The target was the ribosomal silencing factor RsfS from an Armatimonadota bacterium, a member of a family that keeps the ribosomal subunits from joining.

Target sequence: MTTEEKVSVVLQALDERKAQEIRVLDVSERTQLTDRLIICSGTSNIHIRAVVDRILEMMKERGIKGIRCEGYREARWVLIDFGDVVVHVFDPEERAYYRLEEFWTRAPRPAEASLPASQAG

The site spanned a strand surface (L37, R68, E70, W77, L79, D81, V86, H88), an adjoining loop (R30 to T34) and an aromatic-rich helical stretch (Y97 to T105), with R106 and R109 just beyond. A 94-residue minibinder lay across it, mainly through helix 2, with helices 3 and 5 at the flanks.

Starting binder sequence: VSEKEVRKVGLKVAFLAFTKALALANNYKYREDILEVLEHMREVAIYRGAEAVLKIVEKYKKRVENEKDPKKAVKELVKELEELVEEVLELKSQ

A model of the two together, with the target as the first chain:
């Protein structure tokens, strides 16, 4: 299964279980550790477990091995490692605290990137 | 970083720290912005009891504060955190 096929399967699972605030980050040009990060939210620990269960079920149906999963029991922040795809399922409070994707979206200040820094690095 | 310290780091926290370092290398050029992210990483490491991450972040925070070219320090931070993730993955696969 290709990376893009894995992403498609995960996104389908997220949609079926109504996961919220879905973000896909492409890191393939920046590291060899993984290629895609998928970040989303569930509204409760029960909802988060249902989202994670569906992802794992759909990937297993397609023969995906080596799944590592951390945080499932508490269901406030669950990481699922598929190798080239890593999925983060958060409750909203945990997501706001950790700000995983926020720093990816905080690009260089477009209008001011060359001006206000004490020294551009 | 000892194996004992690596064992205390959860996979989630290691990936989080690594992901933030990648963002620094990819999207950030100014010292003050880099230091803001490193401070948040430090706070997370303390909250989670992730001593290996804390040591790495404090080391690179000092380097970014003191080096003429903070981007070099950020590139090295990415490599060190990538290695930490690999070590955590190896220990968790047991």
């Amino acid at each position: 299964m290709t990376t893009e096929e894995k992403v498609s399967v995960v996104l389908q699972a997220l949609d079926e279980r109504k996961a919220q605030e879905i973000r896909v980050l492409d890191v393939s040009e920046r590291t060899q550790l993984t290629d895609r990060l998928i970040i989303c939210s569930g509204t409760s620990n029960i909802h988060i477990r249902a989202v994670v269960d569906r992802i794992l079920e759909m990937m297993k149906e397609r023969g995906i091995k080596g799944i590592r999963c951390e945080g499932y029991r508490e269901a406030r922040w669950v990481l699922i490692d598929f190798g080239d795809v890593v999925v983060h399922v958060f409750d909203p409070e945990e997501r706001a605290y950790y700000r995983l994707e926020e720093f990816w979206t905080r690009a260089p200040r477009p209008a001011e990137a060359s001006l206000p820094a004490s020294q551009a690095g | 970083v000892s194996e004992k310290e690596v064992r205390k780091v959860g996979l989630k926290v290691a990936f989080l720290a690594f992901t933030k370092a990648l963002a620094l290398a990819n999207n950030y050029k100014y010292r003050e912005d880099i230091l803001e992210v490193l401070e948040h990483m430090r706070e997370v490491a303390i909250y989670r009891g992730a001593e290996a991450v804390l040591k790495i972040v404090e080391k690179y925070k000092k380097r970014v504060e003191n080096e003429k070219d903070p981007k070099k320090a950020v590139k090295e931070l990415v490599k060190e955190l990538e290695e930490l993730v690999e070590e955590v993955l190896e220990l968790k696969s047991q």

All structures and outcomes described here came from computational prediction, and none was measured. Each design was compared with the parent sequence, meaning the best binder up to that point, and all changes were made in the binder.

Design 1 combined N27→R in helix 2 with R48→Y in helix 3 and was expected to reduce affinity. N27 had hydrogen-bonded to the backbone of target W104, whereas arginine only grazed that region. Y48 kept the contacts with target Y98 and added W77, but binder Y47 lost target Y97. The missing backbone bond may have mattered, although neither change was tested alone.

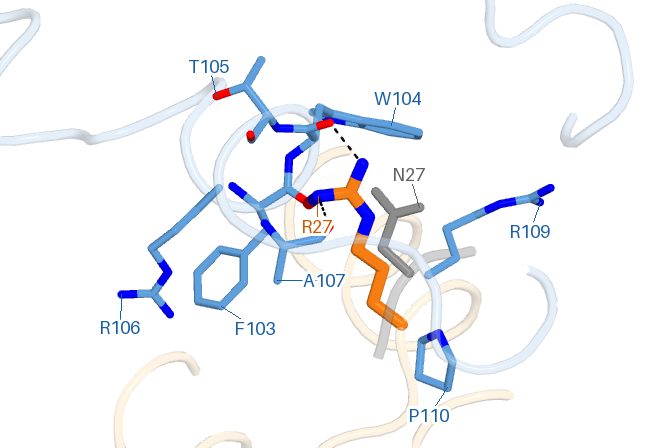
N27→R near target F103, W104 and R106, with the old side chain in gray, the new one in orange and target residues in blue. The close-ups each come from a single predicted structure, whose polar contacts are dashed; a bond that most other predictions lack is treated as absent in the text.

Design 2 carried K12→L in helix 2, which was expected to reduce affinity. Leucine still lay against target E70, W77 and L79, but lost the hydrogen bonds to E70 and the W77 backbone. Lysine probably suited this spot because it pairs a long nonpolar stem with a hydrogen-bond donor.

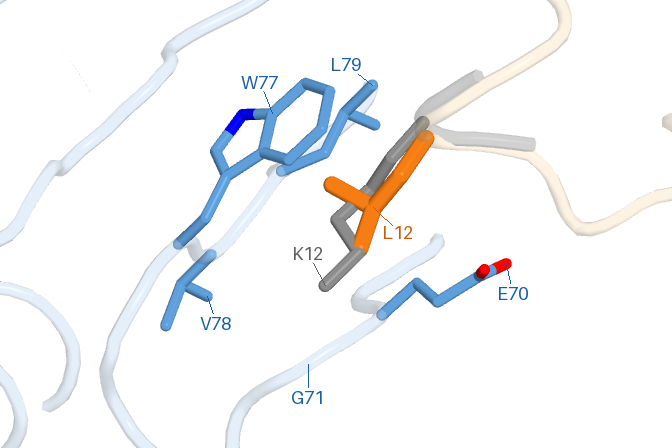
K12→L beside target E70, W77 and L79.

In design 3, L16→A and T19→D in helix 2 were together expected to lower affinity. Alanine retained target W77 but no longer reached Y98 or L100. Aspartate hydrogen-bonded to target W104 and gave up L37. Shortening a hydrophobic side chain and placing a charge among nonpolar residues were both plausible costs.

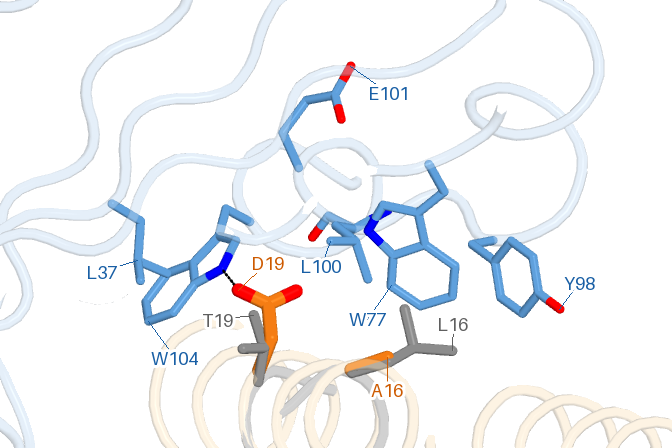
L16→A and T19→D among target L37, W77, Y98, L100 and W104.

Design 4 paired L11→Q with F18→I, both in helix 2, and was expected to leave affinity about the same. Glutamine preserved the contacts with target E70 and L79, reached R68 and hydrogen-bonded to D81. Isoleucine held target L33 but lost T31. Gain and loss may have cancelled, and the parent sequence was kept.

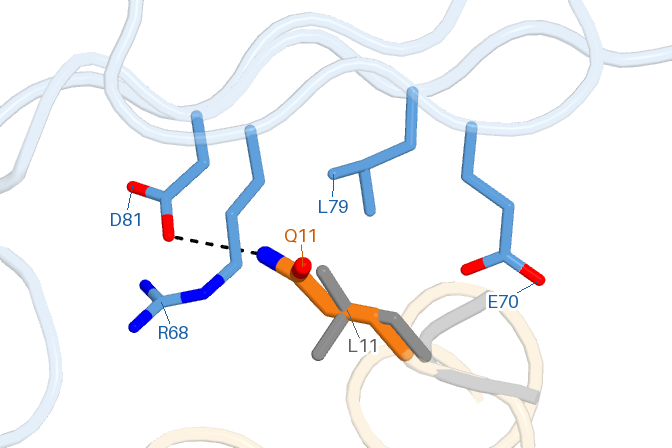
L11→Q near target R68, E70, L79 and D81.

For design 5, L22→F in helix 2 and Y47→V in helix 3 were expected to reduce affinity. L22 had nestled among target V27, R30, T31 and W104, while the more rigid phenylalanine met only V27 and R30. Valine scarcely reached target Y97, on which Y47 had rested. Either loss of fit could have been responsible.

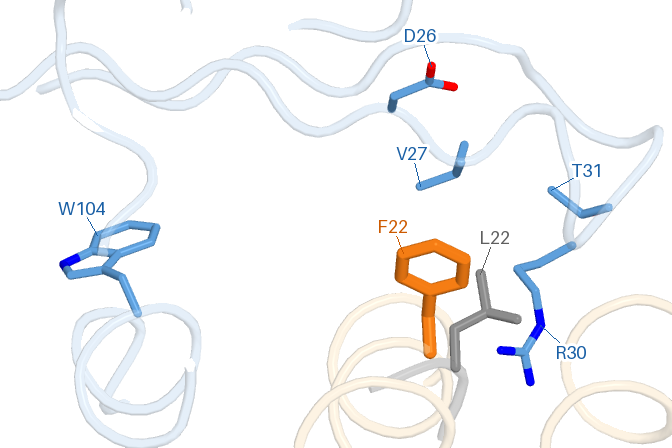
L22→F beside target V27, R30, T31 and W104.

Design 6 introduced L11→N and, in helix 5, K92→L, with an expected reduction in affinity. Asparagine kept the main-chain bond to target E70 but lost L79, which both leucine and glutamine had reached, suggesting that length mattered at position 11. Position 92 made only glancing contact before and after.

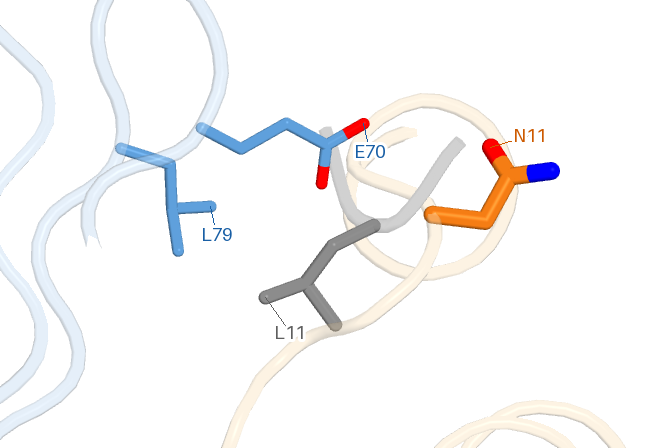
L11→N near target E70 and L79.

In design 7, F15→Y in helix 2 was expected to enhance affinity. Tyrosine met the same target residues as phenylalanine, namely L33, L79 and V86, so the contacts did not explain the gain. This design became the parent sequence.

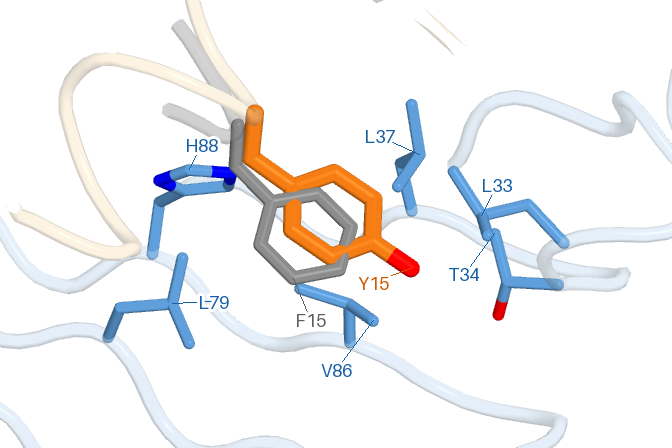
F15→Y among target L33, L79 and V86.

Design 8 combined K12→A with T19→L and was expected to reduce affinity. Alanine lost the side-chain contact with target E70 and the bond to the W77 backbone, a bond that leucine at position 12 had also lacked. L19 stayed against target L37 and W104 but lost L100. The result was consistent with a preference for K12, without isolating it.

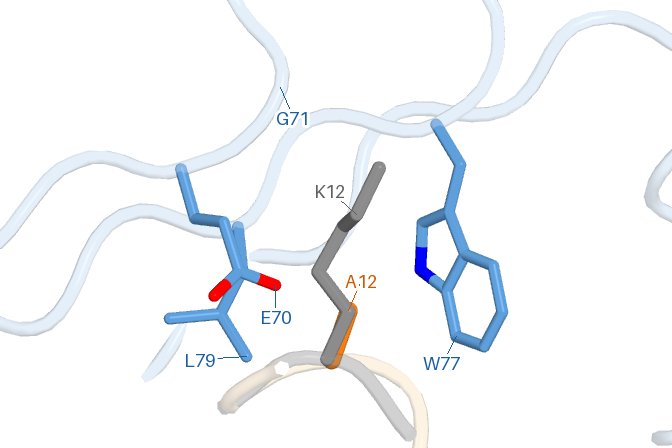
K12→A beside target E70, W77 and L79.

Design 9 carried T19→H alone, and affinity was expected to fall. Histidine hydrogen-bonded to target H88 and reached V86, but lost the contacts threonine had made with W104. Nearby, binder Y15 gained a hydrogen bond to target D81 while leaving L33. The new polar bonds apparently did not repay these losses.

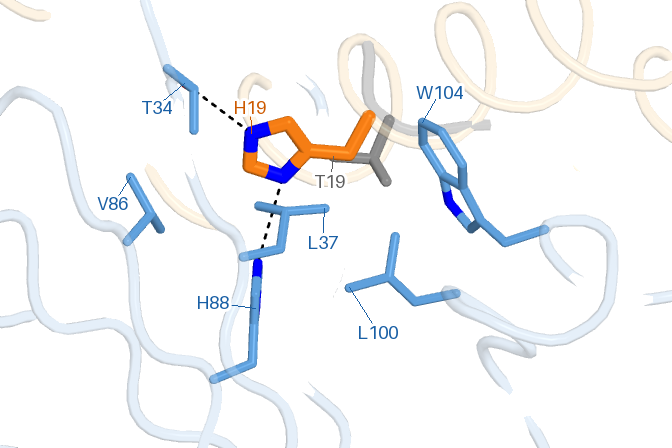
T19→H among target L37, V86, H88, L100 and W104.

In design 10, T19→H together with its helix 2 neighbor K20→Y was expected to enhance affinity. H19 again bonded to target H88, and Y15 to target D81. Y20 kept the lysine's hydrogen bond to the target Y98 backbone and its contact with F103, while its ring also lay against Y98 and L100. Because only K20→Y distinguished this design from design 9, the broader ring contact probably turned the result, although whether it needed H19 was untested. Both changes entered the parent sequence.

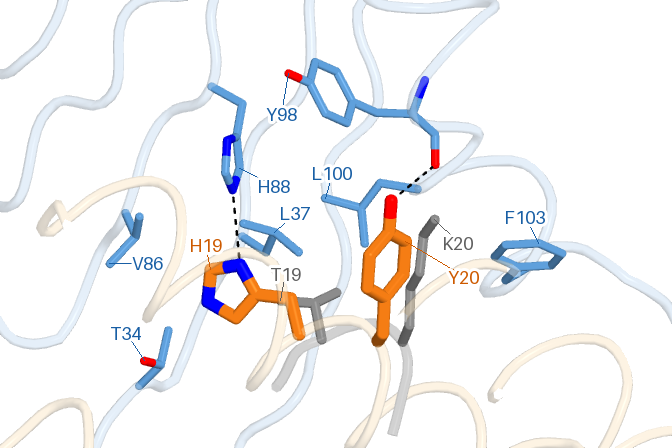
T19→H and K20→Y near target V86, H88, Y98, L100 and F103.

Design 11 placed H40→E and E43→W in helix 3 and was expected to reduce affinity. Glutamate formed a salt bridge with target R99 but gave up the histidine's backbone bond and side-chain contact with Y98. Position 43 remained at the fringe of target Y97, and binder V44 lost that residue. An exposed salt bridge may have been a poor exchange for close contact with the tyrosines.

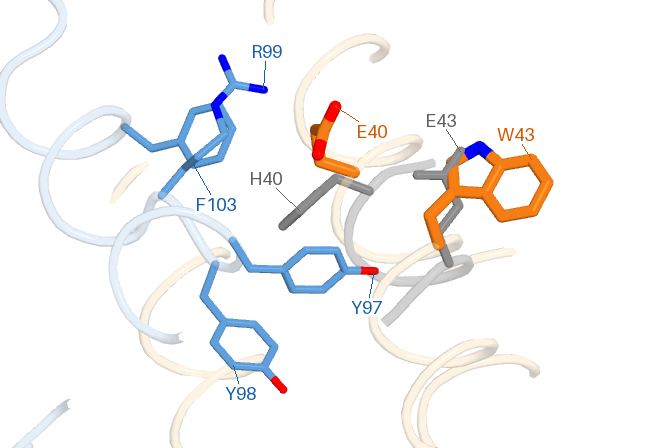
H40→E and E43→W near target Y97, Y98, R99 and F103.

For design 12, F18→K and R48→K were expected to reduce affinity sharply. F18 had covered target T31 and L33, whereas lysine met Q32 instead. K48 lost the arginine's hydrogen bond to target Y98, and binder K12 lost its main-chain bond to target E70. Uncovering the hydrophobic L33, which isoleucine had still contacted in design 4, was a likely contributor.

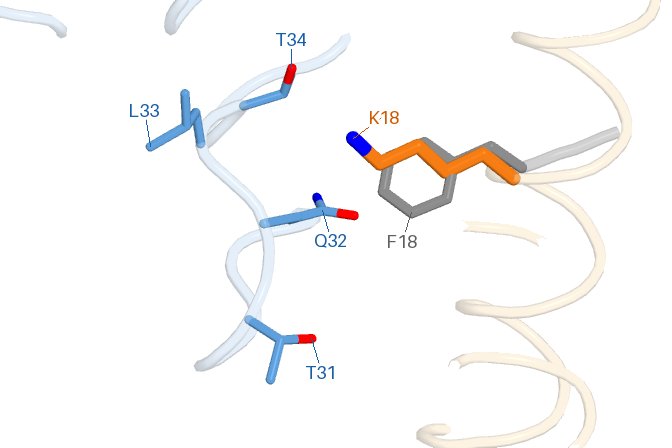
F18→K beside target T31, Q32 and L33.

Design 13 paired Y28→F, in the loop after helix 2, with K92→L and was expected to enhance affinity. Phenylalanine gave up a hydrogen bond to the target F103 backbone, lay against that residue instead and kept R106. L92 settled against target R68 and bonded to it through the main chain, where lysine had made no lasting contact. Binder E36 also gained a salt bridge with target R99. The credit could not be divided, particularly as K92→L had also appeared in the unfavorable design 6. Both changes were carried into the parent sequence.

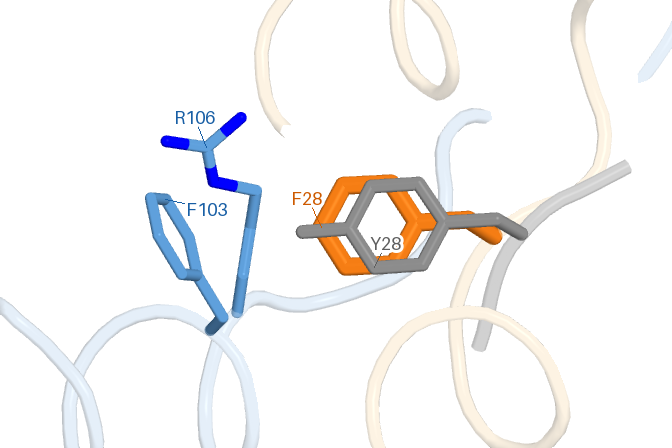
Y28→F beside target F103 and R106.

In design 14, Y20→F and R48→L were expected to lower affinity. Phenylalanine kept the ring contacts with target Y98, L100 and F103 but could not bond to the Y98 backbone, as lysine and tyrosine both had. L48 made closer contact with target W77 and Y98, while the salt bridge from binder E36 to target R99 disappeared. The missing hydroxyl was a plausible, though unisolated, cause.

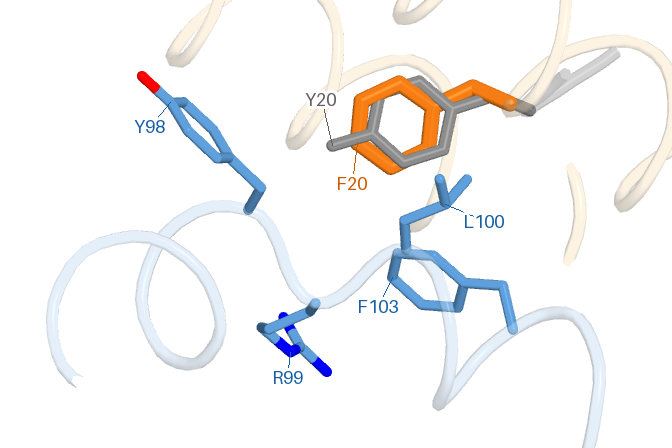
Y20→F among target Y98, L100 and F103.

Design 15 carried Y47→M, which was expected to leave affinity essentially unchanged. Methionine maintained contact with target Y97 and also reached Y98, suggesting that this position needed reach more than an aromatic ring. The parent sequence retained Y47.

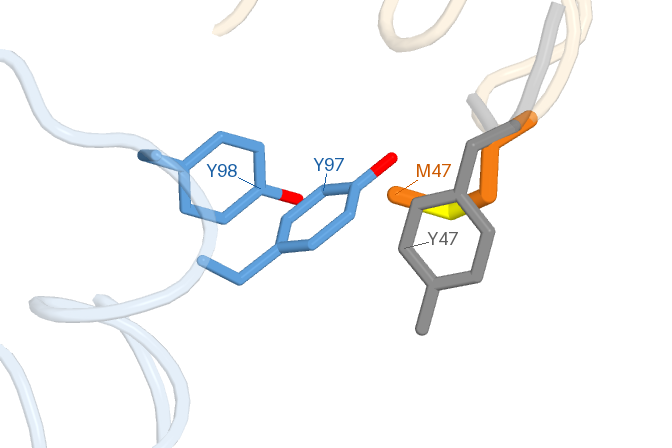
Y47→M beside target Y97 and Y98.

Design 16 combined R48→Y with L92→E and was expected to reduce affinity. Where arginine had only brushed target W77 and Y98, tyrosine lay against both and hydrogen-bonded to Y98, but binder Y47 lost target Y97, as in design 1. E92 formed a salt bridge with target R68 yet sat close to the like-charged E70. Charge repulsion or the disturbance at Y47 may have outweighed the gains.

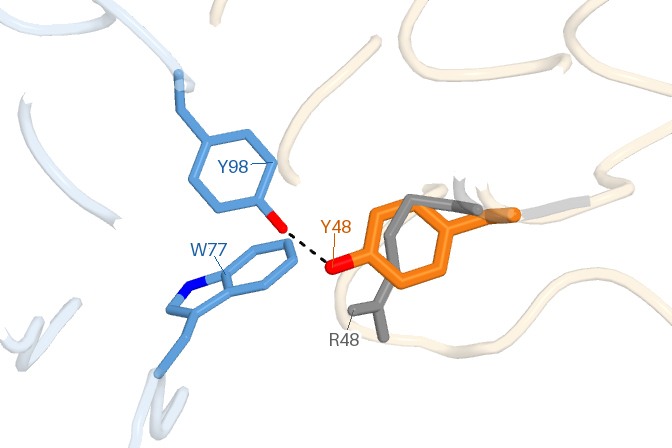
R48→Y beside target W77 and Y98.

Design 13 was the best overall. It carried F15→Y, T19→H, K20→Y, Y28→F and K92→L, which together were expected to enhance affinity greatly over the starting binder, and its interface was predicted with confidence.

Final binder sequence: VSEKEVRKVGLKVAYLAFHYALALANNFKYREDILEVLEHMREVAIYRGAEAVLKIVEKYKKRVENEKDPKKAVKELVKELEELVEEVLELLSQ

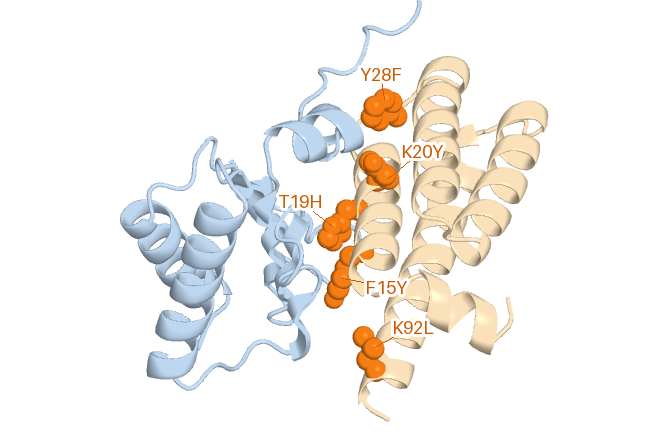
The final complex, with the target in pale blue, the binder in pale orange and side chains that differ from the start as orange spheres.

The predictions favored a binder whose helix 2 covered the target's nonpolar surface while supplying well-placed hydrogen bonds. On the strands, this meant a side chain long enough to reach target L79 at position 11, lysine at 12 for the W77 backbone, and tyrosine at 15 near target D81 and V86. Hydrophobic residues at 16, 18 and 22 covered target W77 and L100, L33, and V27 and W104, respectively. Tyrosine at 20 offered both a ring for target F103 and a donor for the Y98 backbone, and histidine at 19, facing target H88, was favored only in its company. At the flanks, the preferred binder had N27 and H40 bonding to the target backbone, F28 against target F103, a long side chain at 47 for target Y97, and L92 against target R68.

The predictions disfavored losing the donor at 12 and, on the less certain evidence of paired changes, losing it at 20, shortening residues 11, 16 or 47, enlarging 22 or 27, and putting a charge at 18 or 19 or an acid at 40 or 92. No design that replaced R48 was favored, though each contained another change. Added hydrogen bonds and salt bridges did not reliably raise predicted affinity when they came at the cost of existing contacts.